An aspartate on a loop of the target sits at the center of this site, where the starting antibody meets it with a lysine, two tyrosines and an isoleucine. The target is a DUF1540 domain-containing protein from Eubacteriales, possibly just one domain of it, and the binder is an antibody Fv. Every structure here is computed, and every effect on binding is a prediction rather than a measurement.

The target sequence is MTNLSCSAETCIHNSDKCCCKGEILVDGANAKCCSETCCASFDERVQGCCTNEYETPCHALSVECEAESCVFNESRKCTAKEISIAGHGAKNANHTECASYRSR

The starting design is VH: EVQLVESGGDLVKPGGSLKLSCAASGFTFSNSAMSWVRQTPDKRLEWVATIKQYKNITYYPDTVKGRFTISRDNAKNTLYLQMSSLKSEDTAMYYCTRLYSVYPETYAGMDYWGQGTSVTVSS VL: NIMMTQSPSSLAVSAGEKVTMNCKSSQSLFWSFGGKNKLAWYQQKPGQSPKLLIYWASTRYSGVPDRFTGSGSGTDFTLTISSVQTEDLAVYYCHQTDLLKGMTFGGGTKLEIK

This is the structural model for those sequences.
Amino acid sequence: MTNLSCSAETCIHNSDKCCCKGEILVDGANAKCCSETCCASFDERVQGCCTNEYETPCHALSVECEAESCVFNESRKCTAKEISIAGHGAKNANHTECASYRSR
Amino acid sequence: EVQLVESGGDLVKPGGSLKLSCAASGFTFSNSAMSWVRQTPDKRLEWVATIKQYKNITYYPDTVKGRFTISRDNAKNTLYLQMSSLKSEDTAMYYCTRLYSVYPETYAGMDYWGQGTSVTVSS
Amino acid sequence: NIMMTQSPSSLAVSAGEKVTMNCKSSQSLFWSFGGKNKLAWYQQKPGQSPKLLIYWASTRYSGVPDRFTGSGSGTDFTLTISSVQTEDLAVYYCHQTDLLKGMTFGGGTKLEIK
């Protein structure tokens, strides 16, 4: 489980810069830097938001990660205690990235 | 109407190279993940490569990794498969496919397939 | 990679009969967070490309007749045709749709009409 902060407040799962999903996917199978990764679980907010059962969703969550080049990636799971997802004003996953990515 | 039209299939010798193309129309190509799937002479279907619509992310099975390169040109609505070090077991009909996605982090299947282009690898 | 096994390899029935075919995966296809099984079914008629019939194990793709029903969960899946039509002559493939697990296809079930 990993603590996550996320600047993509345009995502329907974002509540107060935290994620209210229990599991997310970080893409970037060929990544050599953080900008070549993204949050594949991004979904643009159209209507509504997270429910009250995620009032403080800064809980640890499961992060699956396809960026096997990242030092925190073990068997496609993130082992970092804390990560951040960048994506202020994102309209889709392409505008997001894992800012905590560190190449091996 | 969605259309996928493959081309570039040929007869090649083992060790040779070939580049397949797939012209896409009838949808916003740049918003879709795309794949190549081949059908061998025994009618088995094998996934060959996938390229996502973002961050130039690509995937390959071990059988083709290092020999095949999937790429896309969104300005031309065209998907490519560069094949090298071809082997007899690469003989197949190669299909261009579109990945169907209802949720952003997963795929539901391949909802459009081209007619295929035939590749034969023999001496 | 997940291995996909289909049975039977072929069958022949009369028009109007009910047909059931099976697909088994070597690992669970259940996506617990999304609540869906990552399993699709395709129909390939002679001389044609495959066409998507069913996704998420049980959801009919647009335009697919009601006689096609997908069911199952986890590792065991079934495609049922409730009243076979002559145009249903095809090979049917199951497909596990997890990109990270190899996007593996089953070997196919050939349906013939007597």
């Amino acid at each position: 489980m990993t603590n996550l902060s996320c600047s993509a407040e345009t995502c329907i799962h974002n509540s107060d810069k935290c994620c209210c999903k229990g599991e997310i996917l970080v893409d970037g199978a060929n990544a050599k830097c953080c900008s070549e990764t993204c949050c594949a679980s991004f979904d643009e907010r159209v209507q509504g938001c997270c429910t009250n059962e995620y009032e403080t969703p800064c809980h640890a969550l499961s992060v699956e990660c396809e960026a096997e080049s990242c030092v925190f990636n073990e068997s496609r799971k993130c082992t970092a205690k804390e990560i951040s997802i960048a994506g202020h004003g994102a309209k889709n996953a392409n505008h997001t990235e894992c800012a905590s990515y560190r190449s091996r | 109407e969605v259309q996928l039209v493959e081309s570039g299939g040929d007869l090649v010798k083992p060790g040779g190279s070939l580049k397949l193309s797939c012209a896409a129309s009838g949808f916003t190509f740049s918003n879709s993940a795309m794949s190549w799937v081949r059908q061998t002479p025994d009618k088995r279907l094998e996934w060959v490569a996938t390229i996502k619509q973002y961050k130039n992310i690509t995937y390959y099975p071990d059988t083709v990794k290092g020999r095949f390169t999937i790429s896309r040109d969104n300005a031309k609505n065209t998907l490519y498969l560069q094949m090298s070090s071809l082997k007899s077991e690469d003989t197949a009909m190669y299909y261009c496919t579109r990945l169907y996605s209802v949720y952003p982090e997963t795929y539901a299947g391949m909802d459009y397939w081209g007619q295929g282009t035939s590749v034969t690898v023999s001496s | 990679n997940i291995m996909m096994t289909q049975s039977p390899s072929s069958l022949a029935v009369s028009a109007g009969e009910k047909v059931t075919m099976n697909c088994k995966s070597s690992q669970s296809l259940f996506w617990s967070f999304g609540g869906k099984n990552k399993l699709a079914w395709y129909q390939q008629k002679p001389g044609q490309s495959p066409k998507l019939l069913i996704y998420w194990a049980s959801t009919r793709y647009s335009g697919v007749p009601d006689r096609f029903t997908g069911s199952g969960s986890g590792t065991d899946f079934t495609l049922t045709i409730s009243s076979v039509q002559t145009e249903d002559l095809a090979v049917y493939y199951c497909h596990q749709t997890d990109l990270l697990k190899g996007m593996t296809f089953g070997g196919g079930t050939k349906l013939e009409i007597k």

Numbering runs sequentially along each chain, with no antibody scheme applied. The aspartate is target D27. Each mutant is built on the baseline, meaning the best design so far, and compared with it.

We begin with heavy-chain I57M in CDR-H2, where the isoleucine rests against target D27 and G28. The binder ends up binding better in the prediction, and this mutant becomes the baseline. Methionine touches the same residues, while heavy-chain T58 loses a hydrogen bond to target N30. A flexible, unbranched side chain may settle more easily on this loop, but the contacts do not explain the gain.

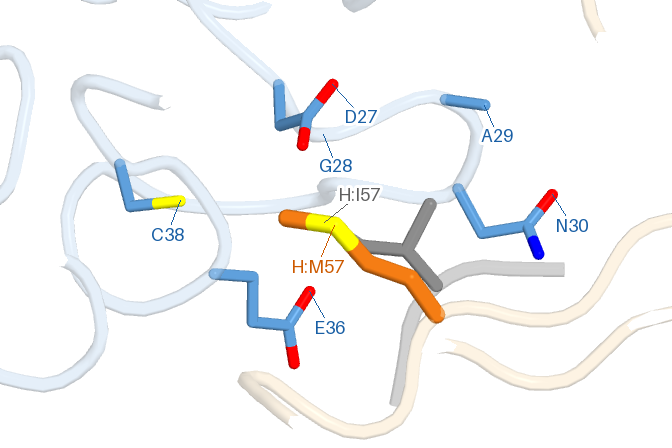
Heavy-chain I57M beside target D27, G28 and N30, with the old side chain gray, the new one orange and target residues blue. These views use one predicted model apiece and draw its polar contacts as dashes; the text goes by what most predictions agree on, which may be fewer bonds.

Heavy-chain E105, in CDR-H3, forms a salt bridge with target K21, hydrogen-bonds to S41 and lies against L25 and S41. Swap in E105N and the predicted binding is about that of the baseline, which stays as it is. The asparagine contacts target A40 and hydrogen-bonds to its backbone. Elsewhere, light-chain W31 gains a hydrogen bond to target E64, and light-chain K38 nears the like-charged target R76. The new bonds may make up for the salt bridge.

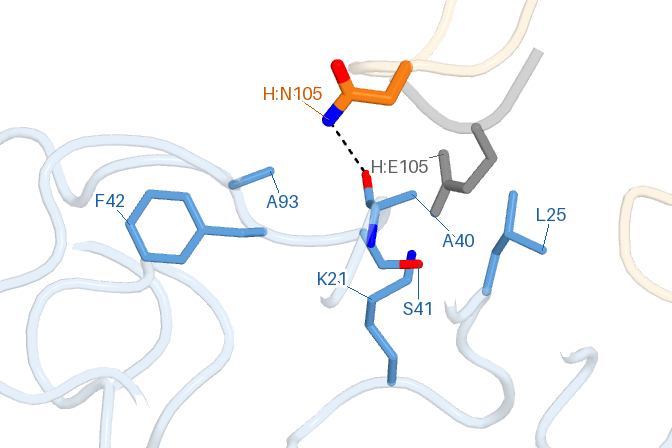
Heavy-chain E105N with target K21, L25, A40 and S41.

Light-chain L100E changes a CDR-L3 leucine that leans on target E66 and R76 and hydrogen-bonds to R76 through its backbone. This edit pushes predicted binding sharply downward and is dropped. The model cannot place the mutant with confidence, so there are no new contacts to read. A carboxylate might seem a good partner for target R76, but it would also sit near E66, and that repulsion is a plausible cause.

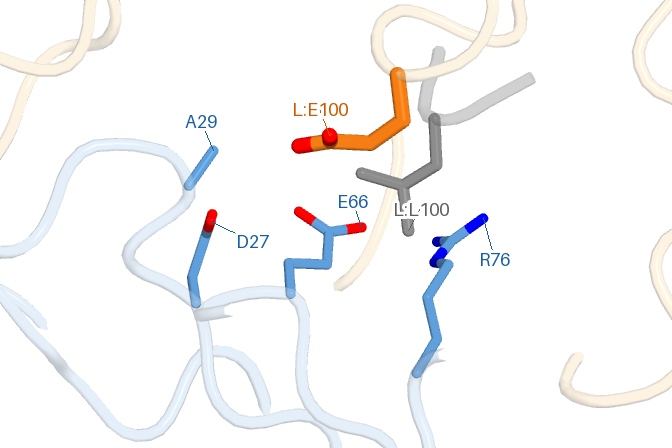
Light-chain L100E with target D27, A29, E66 and R76.

Next, heavy-chain K52I joins light-chain F33Y/L100I. The CDR-H2 lysine forms salt bridges with target D27 and E66, the CDR-L1 phenylalanine touches target K21 and E23, and the leucine lies on target E66 and R76. The binding outlook is likely very negative, and the baseline stands. No reliable pose emerges. Taking the positive charge away from neighboring acids is the obvious suspect, though the edits cannot be separated.

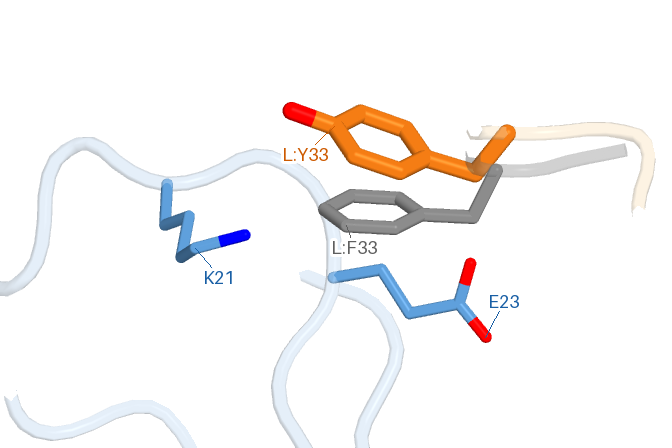
Light-chain F33Y near target K21 and E23, laid onto the earlier design's pose.

Another mutant combines heavy-chain K55N/P104V with light-chain L100K. The CDR-H2 lysine hydrogen-bonds to the backbone of target S35, T37, N94 and T96, the CDR-H3 proline only grazes target A40 and F42, and the leucine has its usual partners, target E66 and R76. Per the model, binding moves far downward, so the edits are discarded. The pose is uncertain. Asparagine is probably too short to replace a lysine among those backbone carbonyls, and the new light-chain lysine could also repel target R76.

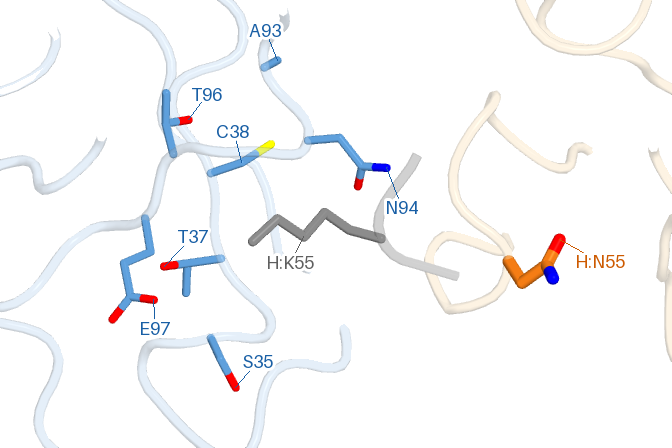
Heavy-chain K55N among target S35, T37, N94 and T96, laid onto the earlier design's pose.

Heavy-chain L99F, in CDR-H3, and light-chain G34R, in CDR-L1, change residues with no steady hold on the target. The mutant's engagement likely intensifies, and it becomes the baseline. The phenylalanine also lacks steady contact, and the arginine sits near the like-charged target K21. Around them, light-chain W31 gains a hydrogen bond to target E64, light-chain F33 reaches target L25, and heavy-chain E105 reaches target A40. Heavy-chain E105 loses its salt bridge, and heavy-chain Y59 its hydrogen bond to target E66. Any benefit appears indirect, perhaps through loop shape.

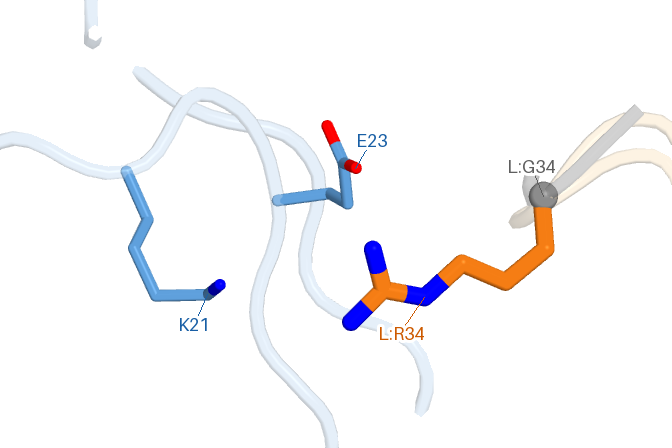
Light-chain G34R near target K21 and E23, with the old binder laid onto the new pose.

Now consider heavy-chain E105R with light-chain D98Q/L100W. The glutamate touches target L25, A40 and S41, the CDR-L3 aspartate forms a salt bridge with target R76, and the leucine rests on target E66 and R76. The binder ends up binding much worse in the prediction, leaving the baseline unchanged. No pose is dependable. Removing the acid from target R76, putting a positive charge near target K21 and adding a bulky tryptophan could each contribute.

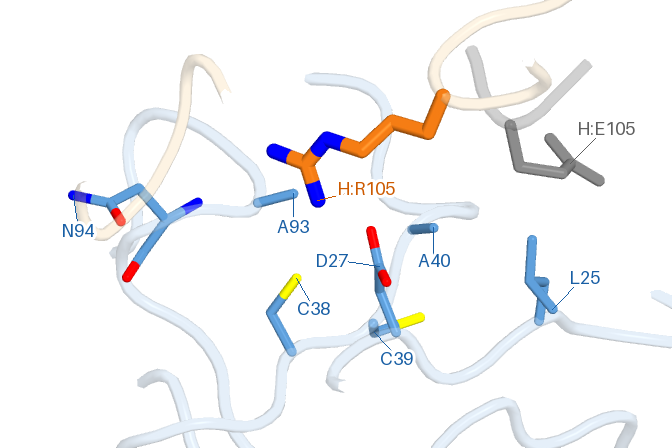
Heavy-chain E105R with target L25, D27, C38 and A40.

Heavy-chain Y59R comes with light-chain S32Q/F33R. The CDR-H2 tyrosine hydrogen-bonds to target D27 and touches A29. In CDR-L1, the serine hydrogen-bonds to target K77, and the phenylalanine covers target E23, I24, L25 and E64. Swap these in and the model predicts a far weaker binder, which is set aside. Its position on the target is unresolved. Arginine may be a poor substitute for a ring lying across a partly hydrophobic strand, but that edit is not tested alone.

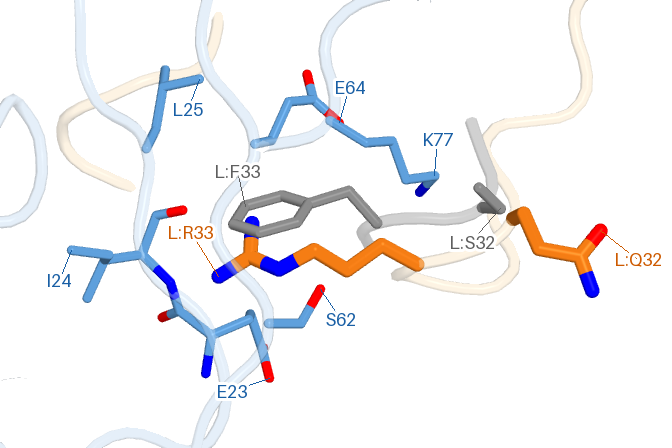
Light-chain S32Q/F33R near target E23, I24, L25, E64 and K77, laid onto the earlier design's pose.

Light-chain L100P returns to the leucine on target E66 and R76. This edit pushes predicted binding essentially nowhere, and the baseline keeps leucine. Proline still touches target R76 but leaves E66. Light-chain K101 nears the like-charged target R76, and heavy-chain E105 slips off target S41. Set beside the glutamate result, this suggests that a compact, uncharged residue can suffice here.

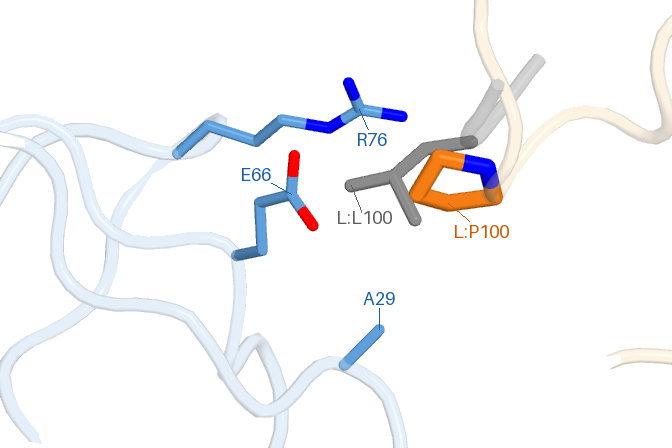
Light-chain L100P with target A29, E66 and R76.

Heavy-chain Y59Q/Y107K is paired with light-chain R34G. The first tyrosine contacts target D27 and A29, the second, in CDR-H3, has no steady partner, and the arginine is close to target K21. The binding outlook is likely positive, and all three edits enter the baseline. Glutamine keeps target A29 but gives up the hydrogen bond to D27, the lysine makes no steady contact, and glycine brushes target E23. Heavy-chain E105 regains its salt bridge with target K21, heavy-chain M57 reaches target T37, and light-chain L100 reaches target A29. Relieving the repulsion at K21 may help, although no edit can claim the gain alone.

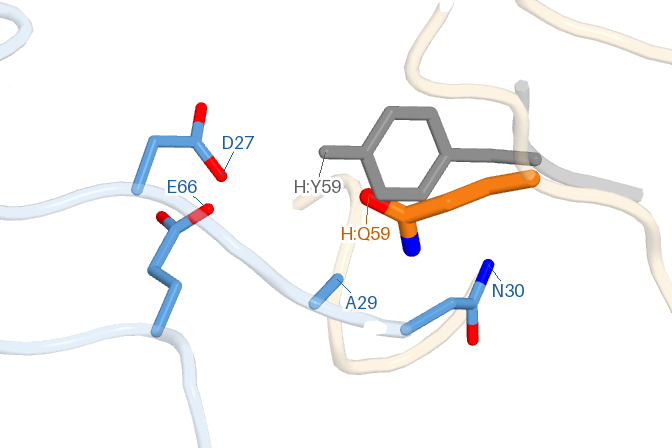
Heavy-chain Y59Q with target D27, A29, N30 and E66.

In heavy-chain M57I with light-chain S32D/G34A, the methionine starts on target D27, G28 and T37, the serine now has no steady contact, and the glycine skims target E23. Per the model, binding moves upward, and this becomes the baseline. The aspartate forms a salt bridge with target K77, despite lying near the acidic E64. Isoleucine keeps target D27 and G28, and alanine has no steady partner. Heavy-chain K55 gains contact with target E36 and T37, while light-chain L100 leaves target A29 and E68. The salt bridge is a plausible contributor. Since methionine did better earlier, the reversal may depend on context or simply be carried by the other edits.

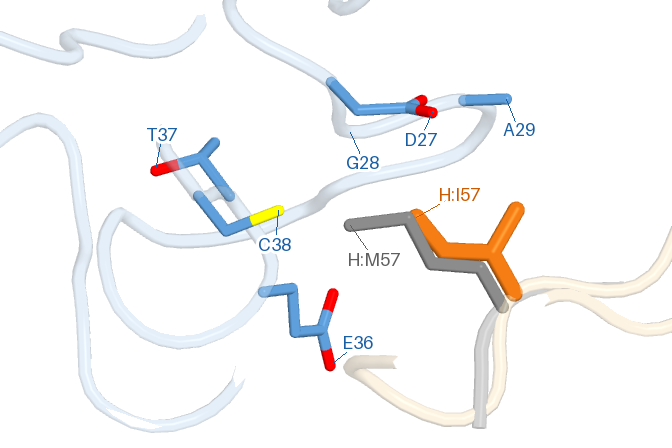
Heavy-chain M57I with target D27, G28, E36 and T37.

Light-chain F33L/D98N/L100G alters the phenylalanine on target E23, I24 and E64, the aspartate paired with target R76, and the leucine on target E66 and R76. The mutant's engagement likely fades, so it is not kept. The new leucine misses target I24, asparagine loses the salt bridge, and glycine offers only a backbone hydrogen bond to target R76. Light-chain W31 also stops pressing on target E64. Together, these losses probably thin the light-chain side of the interface.

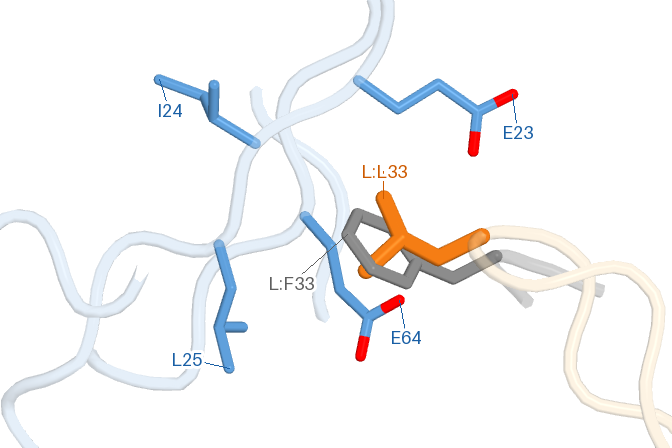
Light-chain F33L with target E23, I24, L25 and E64.

Heavy-chain Y54H/K55H accompanies light-chain D98Y. The CDR-H2 tyrosine hydrogen-bonds to target D27 and nestles against C38, A40, A93 and N94. The lysine binds the target backbone next door, and the aspartate pairs with target R76. The binder ends up with far worse predicted binding, and the baseline holds. The model finds no convincing arrangement. Histidine is shorter than either heavy-chain residue and mostly neutral, so it may serve neither role, and the salt bridge is removed as well.

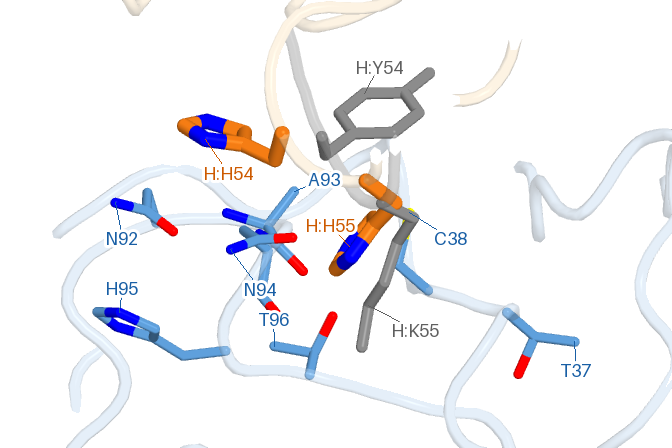
Heavy-chain Y54H/K55H near target T37, C38, A93, N94 and T96, laid onto the earlier design's pose.

Heavy-chain I57F revisits the isoleucine on target D27 and G28. Swap it in and the result is a weaker predicted binder, so isoleucine stays. The ring extends to target E36, T37 and C38, but heavy-chain K55 loses contact with E36 and T37, and heavy-chain Q59 with target A29. Light-chain K101 also moves against the like-charged target R76. The rigid ring seems to gain surface at its neighbors' expense.

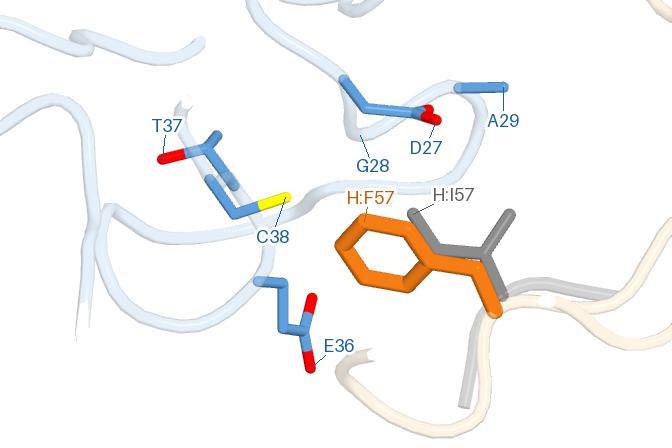
Heavy-chain I57F with target D27, G28, E36, T37 and C38.

Heavy-chain T58A is combined with light-chain D32M/D98W. The CDR-H2 threonine only skirts target N30, while the aspartates form salt bridges with target K77 and R76, respectively. These edits push predicted binding steeply downward and are rejected. Alanine still skirts target N30, methionine merely brushes target E23, and tryptophan hardly reaches target R76. Light-chain W31 and L100 also lose their close fit against target E64 and R76. Since the heavy-chain contact changes so little, the missing salt bridges are the likelier cause.

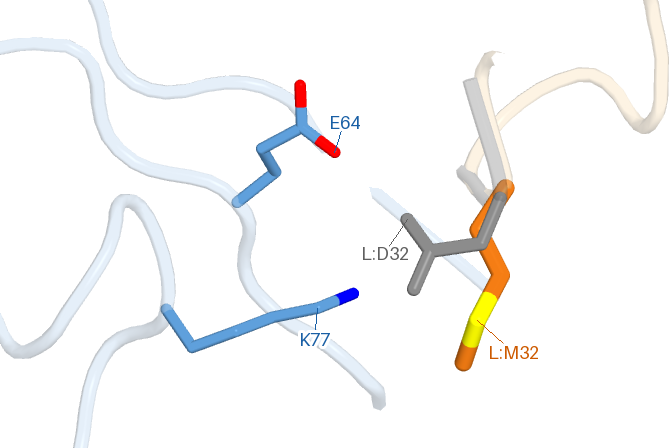
Light-chain D32M with target E64 and K77.

Heavy-chain P104S replaces a proline that now rests on target D43. The binding outlook is likely neutral, and the baseline keeps proline. Serine hydrogen-bonds to target D43 and to the backbone of A40. Those bonds may only repay the cost of shedding water and losing proline's rigidity.

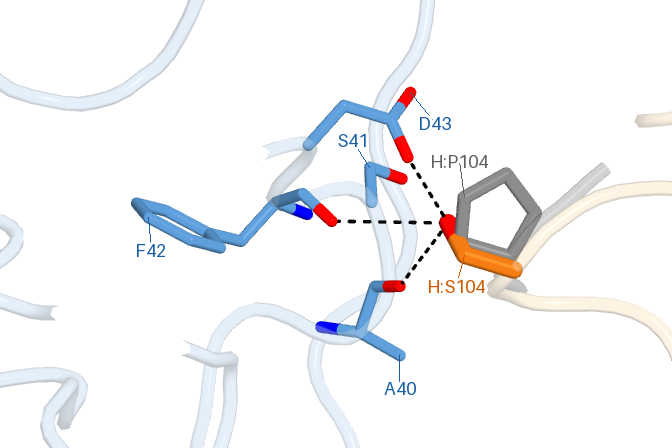
Heavy-chain P104S with target A40, S41, F42 and D43.

Heavy-chain Y54W changes the tyrosine that hydrogen-bonds to target D27 and fits against C38, A40, A93 and N94. Per the model, binding moves neither up nor down to any clear degree, and tyrosine is retained. Tryptophan reproduces the same contacts, including the hydrogen bond. Either large ring with a donor group appears to suit this spot.

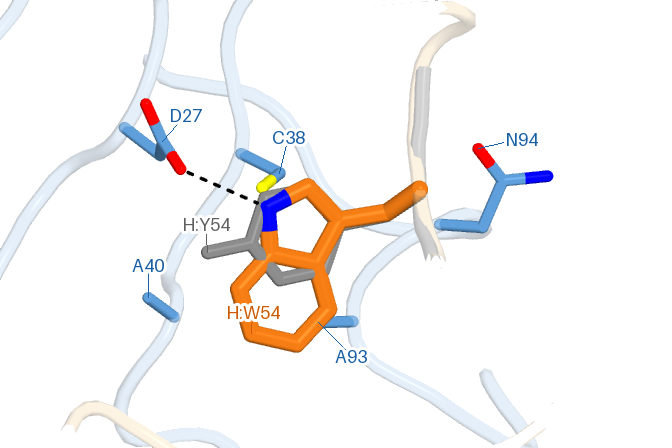
Heavy-chain Y54W with target D27, C38, A40, A93 and N94.

The best design overall carries heavy-chain Y59Q/L99F/Y107K and light-chain S32D/G34A, with heavy-chain position 57 back at isoleucine. It is predicted to bind far better than the start, with moderate confidence in the modelled interface.

Its sequence is VH: EVQLVESGGDLVKPGGSLKLSCAASGFTFSNSAMSWVRQTPDKRLEWVATIKQYKNITQYPDTVKGRFTISRDNAKNTLYLQMSSLKSEDTAMYYCTRFYSVYPETKAGMDYWGQGTSVTVSS VL: NIMMTQSPSSLAVSAGEKVTMNCKSSQSLFWDFAGKNKLAWYQQKPGQSPKLLIYWASTRYSGVPDRFTGSGSGTDFTLTISSVQTEDLAVYYCHQTDLLKGMTFGGGTKLEIK

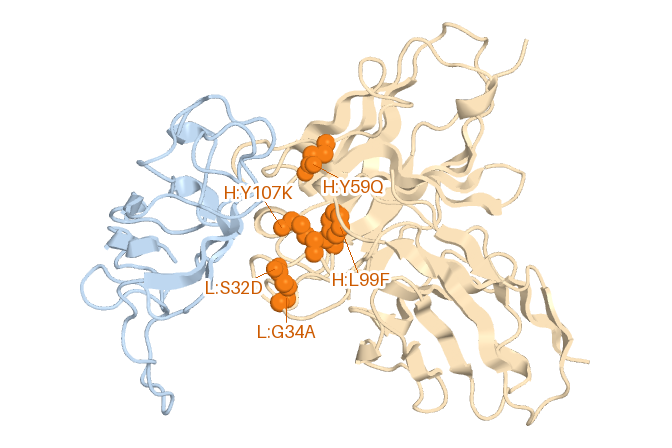
The final complex, with the target pale blue, the binder pale orange and side chains that differ from the start as orange spheres.

On the heavy-chain side, the predictions favor keeping K52 between target D27 and E66, and K55 against the target backbone at S35, T37, N94 and T96, though both are replaced only alongside other edits. Position 54 suits tyrosine or tryptophan, which can hydrogen-bond to target D27 while covering C38 and A93. Position 57 takes isoleucine or methionine, with phenylalanine apparently crowding its neighbors. Positions 104 and 105 are more forgiving, accepting serine and asparagine respectively.

On the light-chain side, the favored designs have acids at 32 and 98 facing target K77 and R76, W31 on target E64, and phenylalanine at 33 over the E23 and I24 strand, although no single edit tests these. Position 100 does well with leucine or proline. The predictions advise against glutamate there, against stripping away the charged partners of target D27, E66, R76 and K77, and against adding bulk that gains contacts by displacing existing ones.